A binder for this site on the co-chaperone DjlA N-terminal domain-containing protein from Cytophagales faced a mixed chemical surface. Aliphatic side chains lay among lysines, a glutamine and exposed backbone groups, so covering the nonpolar patches also meant compensating polar groups for the water they lost.

Target sequence: MIEEFKNLSQDEVETMYKVPVLVSILIAGADNEIDKSEIRQAVTLSKIKQSKAREGLIDYYREAGKDFEDKMKVMIQQYPVNAKERNPMIISELERVNHILPKVDRKFAIEFYESIKDMAKKIAEASGGLLGYMAVGYEESKLIGLQMIKDPGV

Starting 70-residue minibinder: QKITEKEAVEEMSARALIYIDDETKEELKKKFAKAKTLKEVKEIVEEYIPDYPDLLFLKKNYQKYKKLLN

Predicted complex (target, then binder):
Amino acid sequence: MIEEFKNLSQDEVETMYKVPVLVSILIAGADNEIDKSEIRQAVTLSKIKQSKAREGLIDYYREAGKDFEDKMKVMIQQYPVNAKERNPMIISELERVNHILPKVDRKFAIEFYESIKDMAKKIAEASGGLLGYMAVGYEESKLIGLQMIKDPGV
Amino acid sequence: QKITEKEAVEEMSARALIYIDDETKEELKKKFAKAKTLKEVKEIVEEYIPDYPDLLFLKKNYQKYKKLLN
Repeated sequence: MIEEFKNLSQDEVETMYKVPVLVSILIAGADNEIDKSEIRQAVTLSKIKQSKAREGLIDYYREAGKDFEDKMKVMIQQYPVNAKERNPMIISELERVNHILPKVDRKFAIEFYESIKDMAKKIAEASGGLLGYMAVGYEESKLIGLQMIKDPGV
Repeated sequence: QKITEKEAVEEMSARALIYIDDETKEELKKKFAKAKTLKEVKEIVEEYIPDYPDLLFLKKNYQKYKKLLN
């Protein structure tokens, strides 16, 4: 457990460590089934964050990235195959972050928010390519922007 | 609360294909298209486990749908 989470309950810590996987499933599967290529892309992004995220986030991504591939594979099976049924469930789980971020260091919370939005954007780009990204509707743009998570800097 | 055999077959087939590369996915889709029961889907999935061990992650869903059948 990273130092920034010392004042969180075990459930809150577990929620925070699931965020990269939840975002990967939400965005990669936003309007269709998730496939093996999308899992591989998310694993690659997790590994990149573990070494190239901002200094204050590297320990977070290393902890969240432990067993990322297996966690993603297991967690995919915990949700409905149909995206319209699955998306609200994942959105509800991510909304729990809103009660957690006020309990951590403000600088960490701001950097975390920007970093996870960057991850969501990169997954969307990899899953849909440039043309797919450009064709995203209003509702999908809300998902990629992670609008269910309130900006902790406001 | 209960599901039909057709729904269970479709759901489990879709879940399995998540872990399969594109070349093998076409072969597997053809086998799933002929499956009429959840047991047949399970047997097809088990055939592929040696090369695709991630298919073991389907175990809980198989048990769930088995209980939900009409």

All structures and binding outcomes here came from computation, not measurement. In the starting model, binder helix 1 presented Glu11, Arg15, Ile18 and Tyr19 to the target, and helix 4 presented Asp54, Phe57, Leu58 and Asn61. Each variant was compared with the parent sequence, meaning the best design up to that point, and replacements were carried forward only where stated.

R15I was predicted to weaken binding greatly. Binder Arg15 had hydrogen-bonded to target Gln77 and to the backbone of Gln77 and Tyr79, while resting against Val81. The variant could not be placed reliably on the target, plausibly because isoleucine offered neither the reach nor the side-chain donors of arginine.

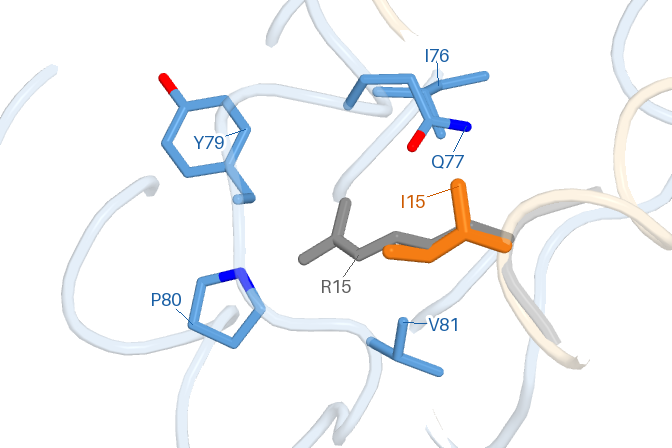
R15I overlaid on the parent pose, with the old side chain gray, the new one orange, and target residues including Gln77, Tyr79 and Val81 blue. Each close-up shows one of several predicted models, with close polar atoms joined by dashes; the text goes by what most predictions agree on, which may be fewer bonds.

Together, I20R and F57V were predicted to be very harmful. Ile20, in a binder loop, had only grazed target Lys36, whereas Phe57 had lain against target Lys73 and Val74. No dependable complex emerged. Valine may have covered too little surface, but neither replacement was tested alone.

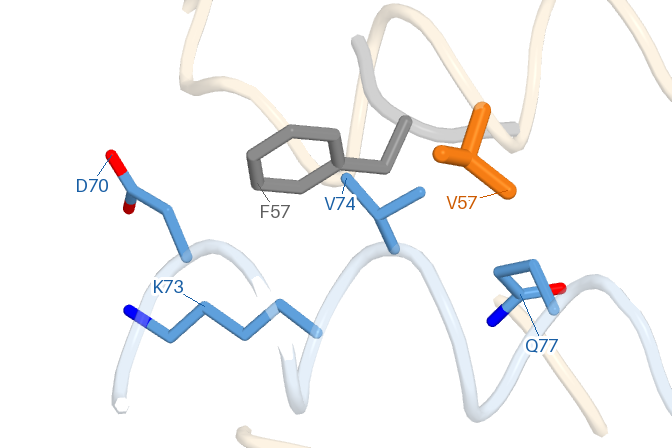
F57V overlaid on the parent pose near target Lys73, Val74 and Gln77.

F57W was predicted to weaken binding sharply. The binding mode became uncertain even though the side chain stayed aromatic, suggesting that the larger indole fitted poorly where phenylalanine had met target Lys73 and Val74.

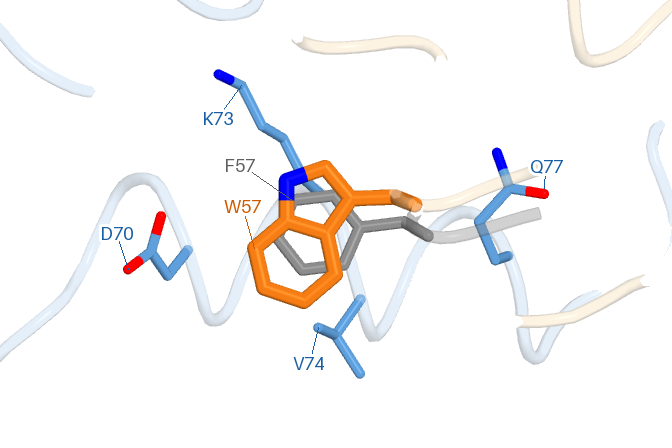
F57W beside target Asp70, Lys73, Val74 and Gln77.

For N61Y, the predicted effect was strongly harmful. The small amide of binder Asn61 had hydrogen-bonded to both the backbone and side chain of target Gln77. The variant lacked a reliable pose, and a bulky phenol probably could not reproduce that geometry.

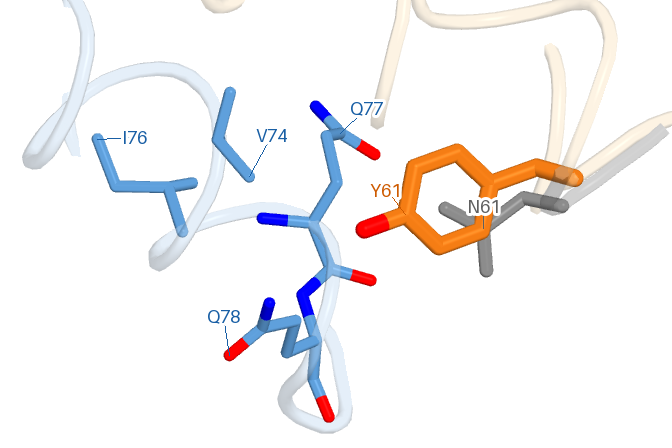
N61Y overlaid on the parent pose near target Val74, Gln77 and Gln78.

D54W was predicted to weaken binding severely. Binder Asp54 had formed a salt bridge with target Lys73, although it also sat near the like-charged target Asp70. Tryptophan removed the charge and left no trustworthy complex, so the lost attraction or added bulk may have outweighed any relief from repulsion.

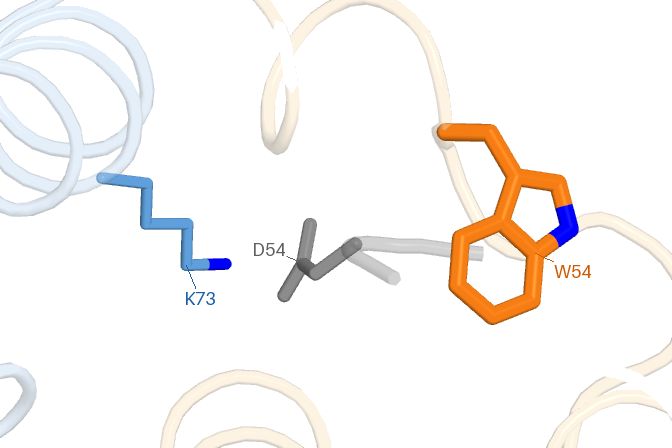
D54W overlaid on the parent pose beside target Lys73.

Combining Y19V with D54F was predicted to do great harm. Binder Tyr19 had nestled against target Ile39, Lys73 and Gln77, hydrogen-bonding to the Lys73 backbone and to Gln77. The variant, which had no clear placement, lacked both this phenol and the Asp54 carboxylate, and either loss could have been responsible.

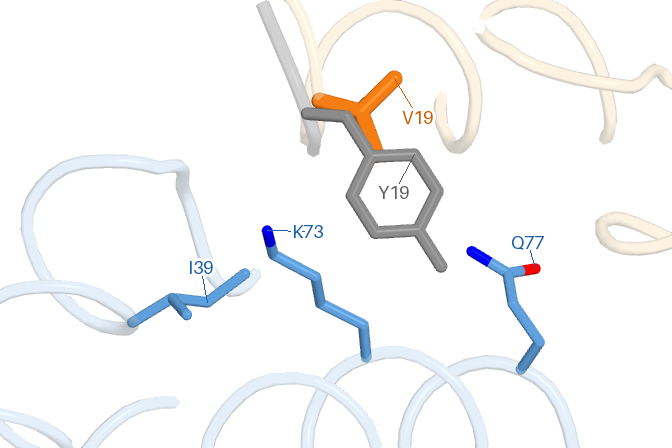
Y19V overlaid on the parent pose among target Ile39, Lys73 and Gln77.

D22K, in binder helix 2, was predicted to strengthen binding and entered the parent sequence. Neither aspartate nor lysine made a persistent target contact there, so direct contacts did not explain the gain. Elsewhere, binder Asp54 no longer lay close to target Asp70, which may have eased repulsion.

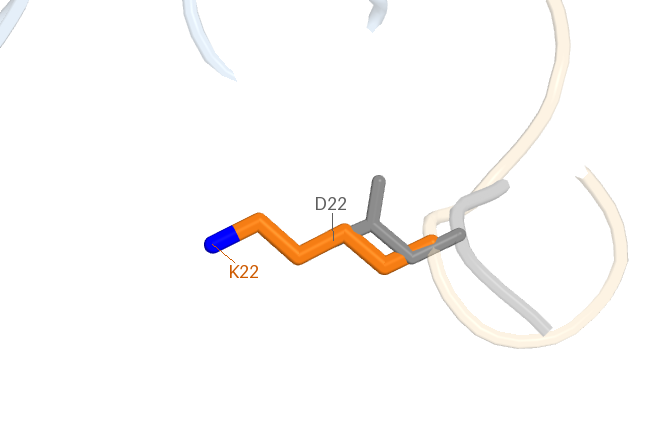
D22K, with no target residue near enough to be drawn.

R15K with L58I was predicted to weaken binding greatly. Binder Lys15 kept the hydrogen bonds to the backbone of target Gln77 and Tyr79 but lost arginine's other hydrogen bonding to Gln77, while Ile58 touched Gln77 as leucine had. Binder Asn61 also lost its bond to the Gln77 backbone. Target Val81 gained a backbone hydrogen bond with binder Glu11 and contact with Ala14, apparently too little to offset the thinner network around Gln77.

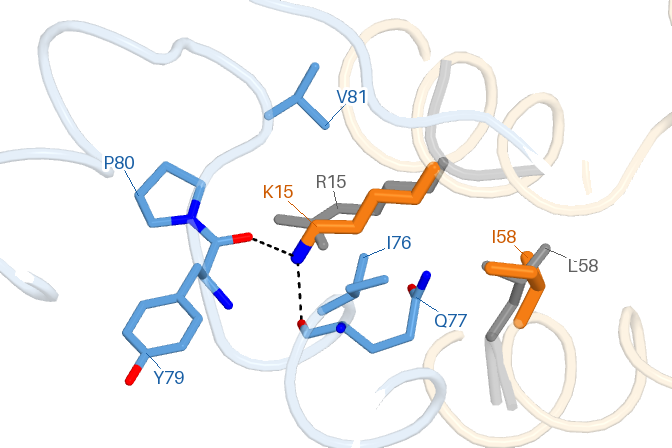
R15K and L58I with target Gln77, Tyr79 and Val81.

The pair E11D and F57I was predicted to be helpful, and both joined D22K in the parent sequence. The shorter Asp11 only brushed target Val81, against which glutamate had rested. Ile57 preserved contact with target Lys73 and Val74 and added Gln77. Meanwhile, binder Ile18 lost contact with target Ile76, and binder Asn61 lost its bond to the Gln77 side chain. A better fit at position 57 was a plausible cause, but the two replacements were not separated.

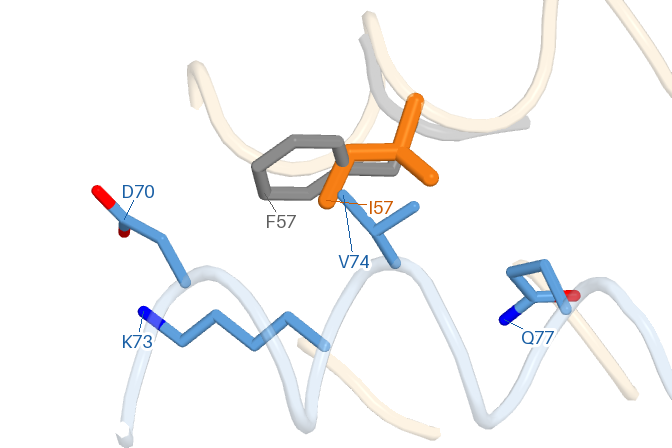
F57I beside target Lys73, Val74 and Gln77.

Y19K plus D54A was predicted to be highly harmful. The binder gave up both the ring and the salt bridge that had engaged target Lys73, and its position became uncertain. Placing another lysine near Lys73 may have compounded those losses.

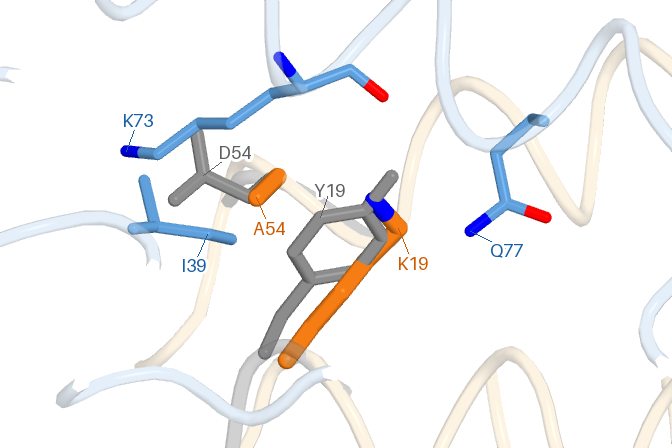
Y19K and D54A overlaid on the parent pose near target Ile39, Lys73 and Gln77.

With R15Q and L58T, binding was predicted to weaken substantially. No reliable arrangement was found. Glutamine was perhaps too short to bridge target Gln77 and Tyr79 as arginine had, and threonine offered Gln77 less nonpolar surface than leucine.

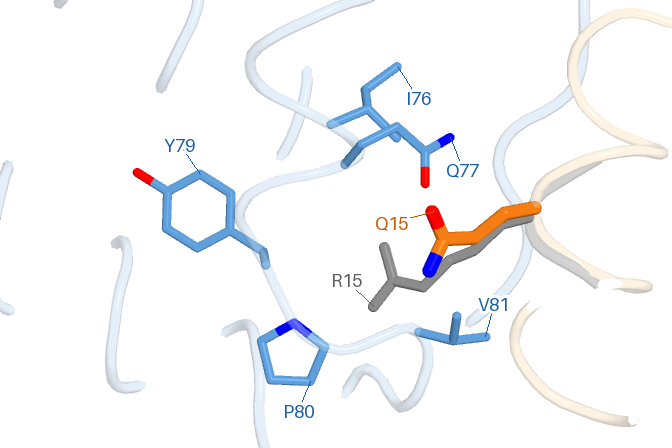
R15Q overlaid on the parent pose near target Gln77, Tyr79 and Val81.

N61Y, repeated on the updated parent sequence, was again predicted to be very harmful. This time the model showed tyrosine leaning on target Gln77 without asparagine's hydrogen bond to its backbone. Added contacts from binder Ala14 to target Val81 and binder Ile18 to target Ile76 evidently did not compensate.

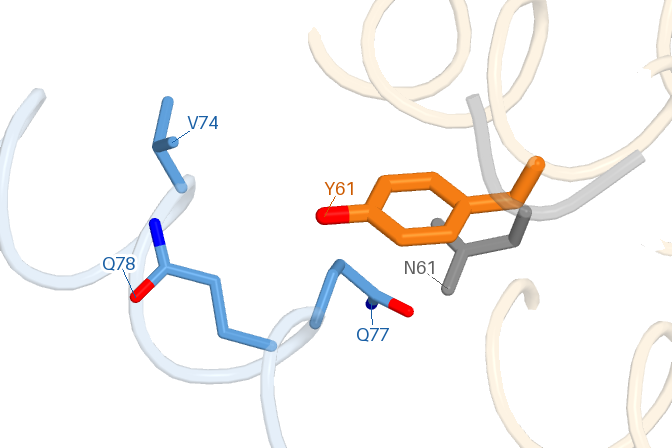
N61Y beside target Val74, Gln77 and Gln78.

A14L and I18F were jointly predicted to weaken binding sharply. Binder Ala14 had scarcely reached target Val81, and Ile18 had shared a backbone-to-backbone hydrogen bond with target Lys36. Enlarging both side chains may have crowded this face of helix 1, although no dependable structure was available to show it.

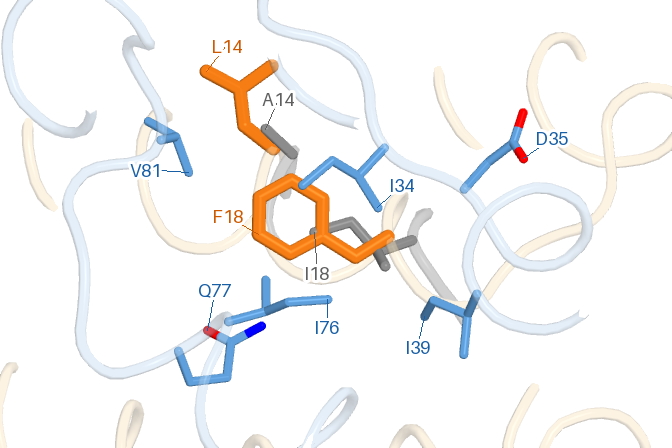
A14L and I18F near target Ile34, Ile39, Ile76 and Val81.

The prediction for I18D with D54E was severely harmful. The complex was left unresolved. Asp18 would have put a charge near nonpolar target Ile34 and Ile76, while the longer Glu54 might have distorted the salt bridge to target Lys73.

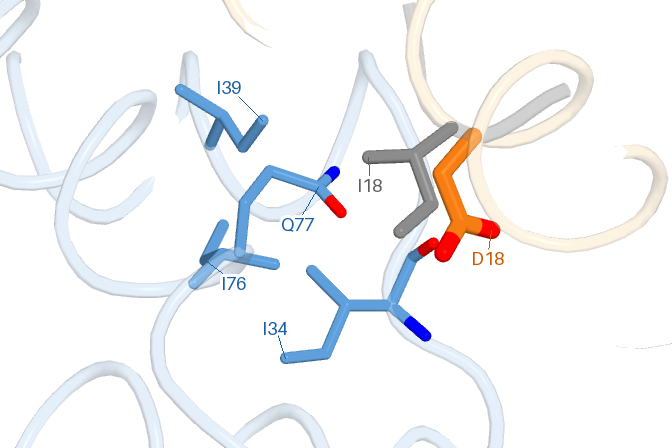
I18D overlaid on the parent pose near target Ile34, Ile39 and Ile76.

Y19R alone was predicted to weaken binding greatly. The variant found no convincing pose despite arginine's ability to donate hydrogen bonds. Consistent with the valine and lysine variants, this suggested that target Ile39, Lys73 and Gln77 were better matched by a neutral ring with a polar tip.

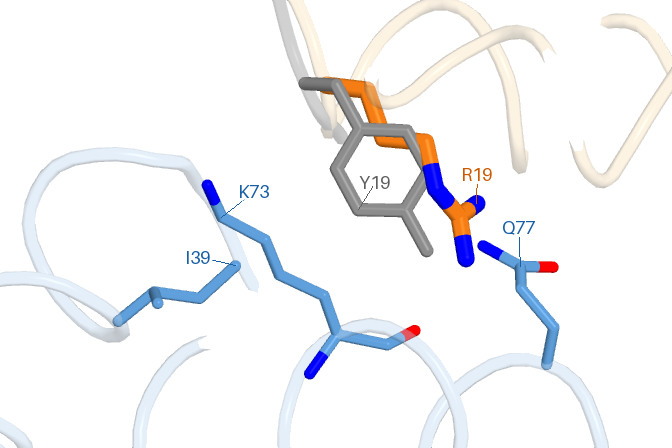
Y19R overlaid on the parent pose among target Ile39, Lys73 and Gln77.

I57M was predicted to be strongly harmful. Methionine still met target Lys73 and Val74 but no longer Gln77. Phenylalanine had also lacked that contact, so methionine's greater flexibility may have contributed to the size of the penalty.

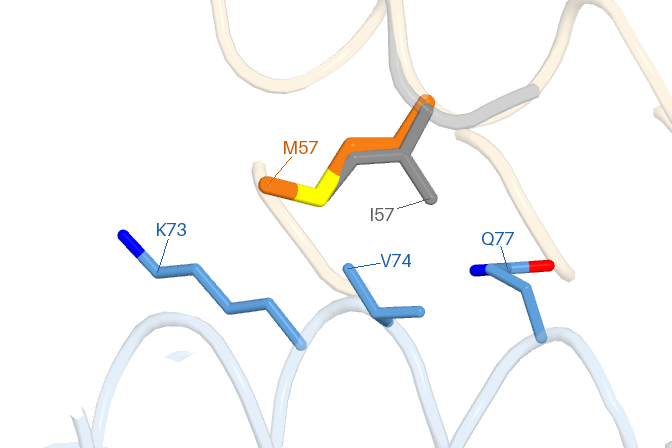
I57M beside target Lys73, Val74 and Gln77.

N61R was predicted to weaken binding, though less drastically than tyrosine at that position. Arginine retained the hydrogen bond to the target Gln77 backbone, and binder Ala14 and Ile18 gained contact with target Val81 and Ile76, respectively. The contacts therefore did not account for the decline.

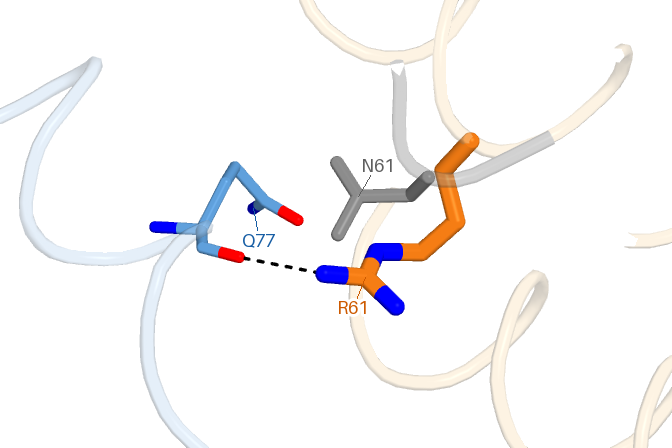
N61R beside target Gln77.

The best design carried E11D, D22K and F57I. Its interface was modelled with confidence, and its predicted binding was far better than that of the starting design.

Final sequence: QKITEKEAVEDMSARALIYIDKETKEELKKKFAKAKTLKEVKEIVEEYIPDYPDLLILKKNYQKYKKLLN

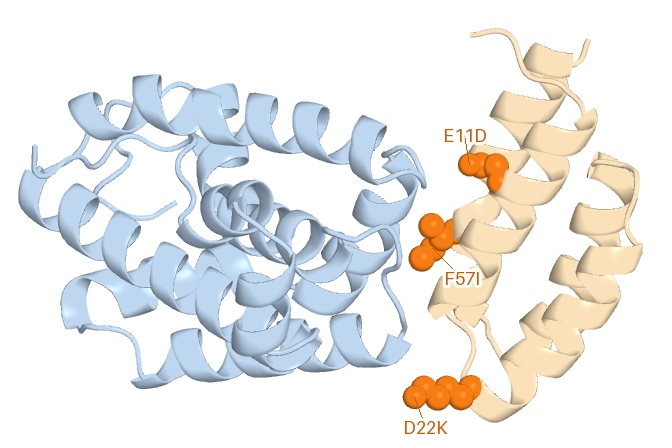
The final complex, with the target pale blue, the binder pale orange, and side chains that differ from the start as orange spheres.

Overall, the predictions favored a binder that surrounded target Gln77 and Lys73 with both hydrogen bonds and nonpolar contact. On helix 1, this meant arginine at 15 to reach the target backbone at Gln77 and Tyr79, tyrosine at 19 to supply a ring and a hydroxyl, and isoleucine at 18 with its backbone paired to target Lys36. On helix 4, it meant aspartate at 54 for the salt bridge, branched aliphatic isoleucine at 57, leucine at 58 and a small amide at 61. The evidence for positions 18 and 58, and for the gain from Ile57 and Asp11, came only from paired replacements, while Lys22 was favored without steady contact. The predictions argued against replacing Arg15 or Tyr19, putting bulky aromatics at 54, enlarging Asn61, or using tryptophan or methionine at 57.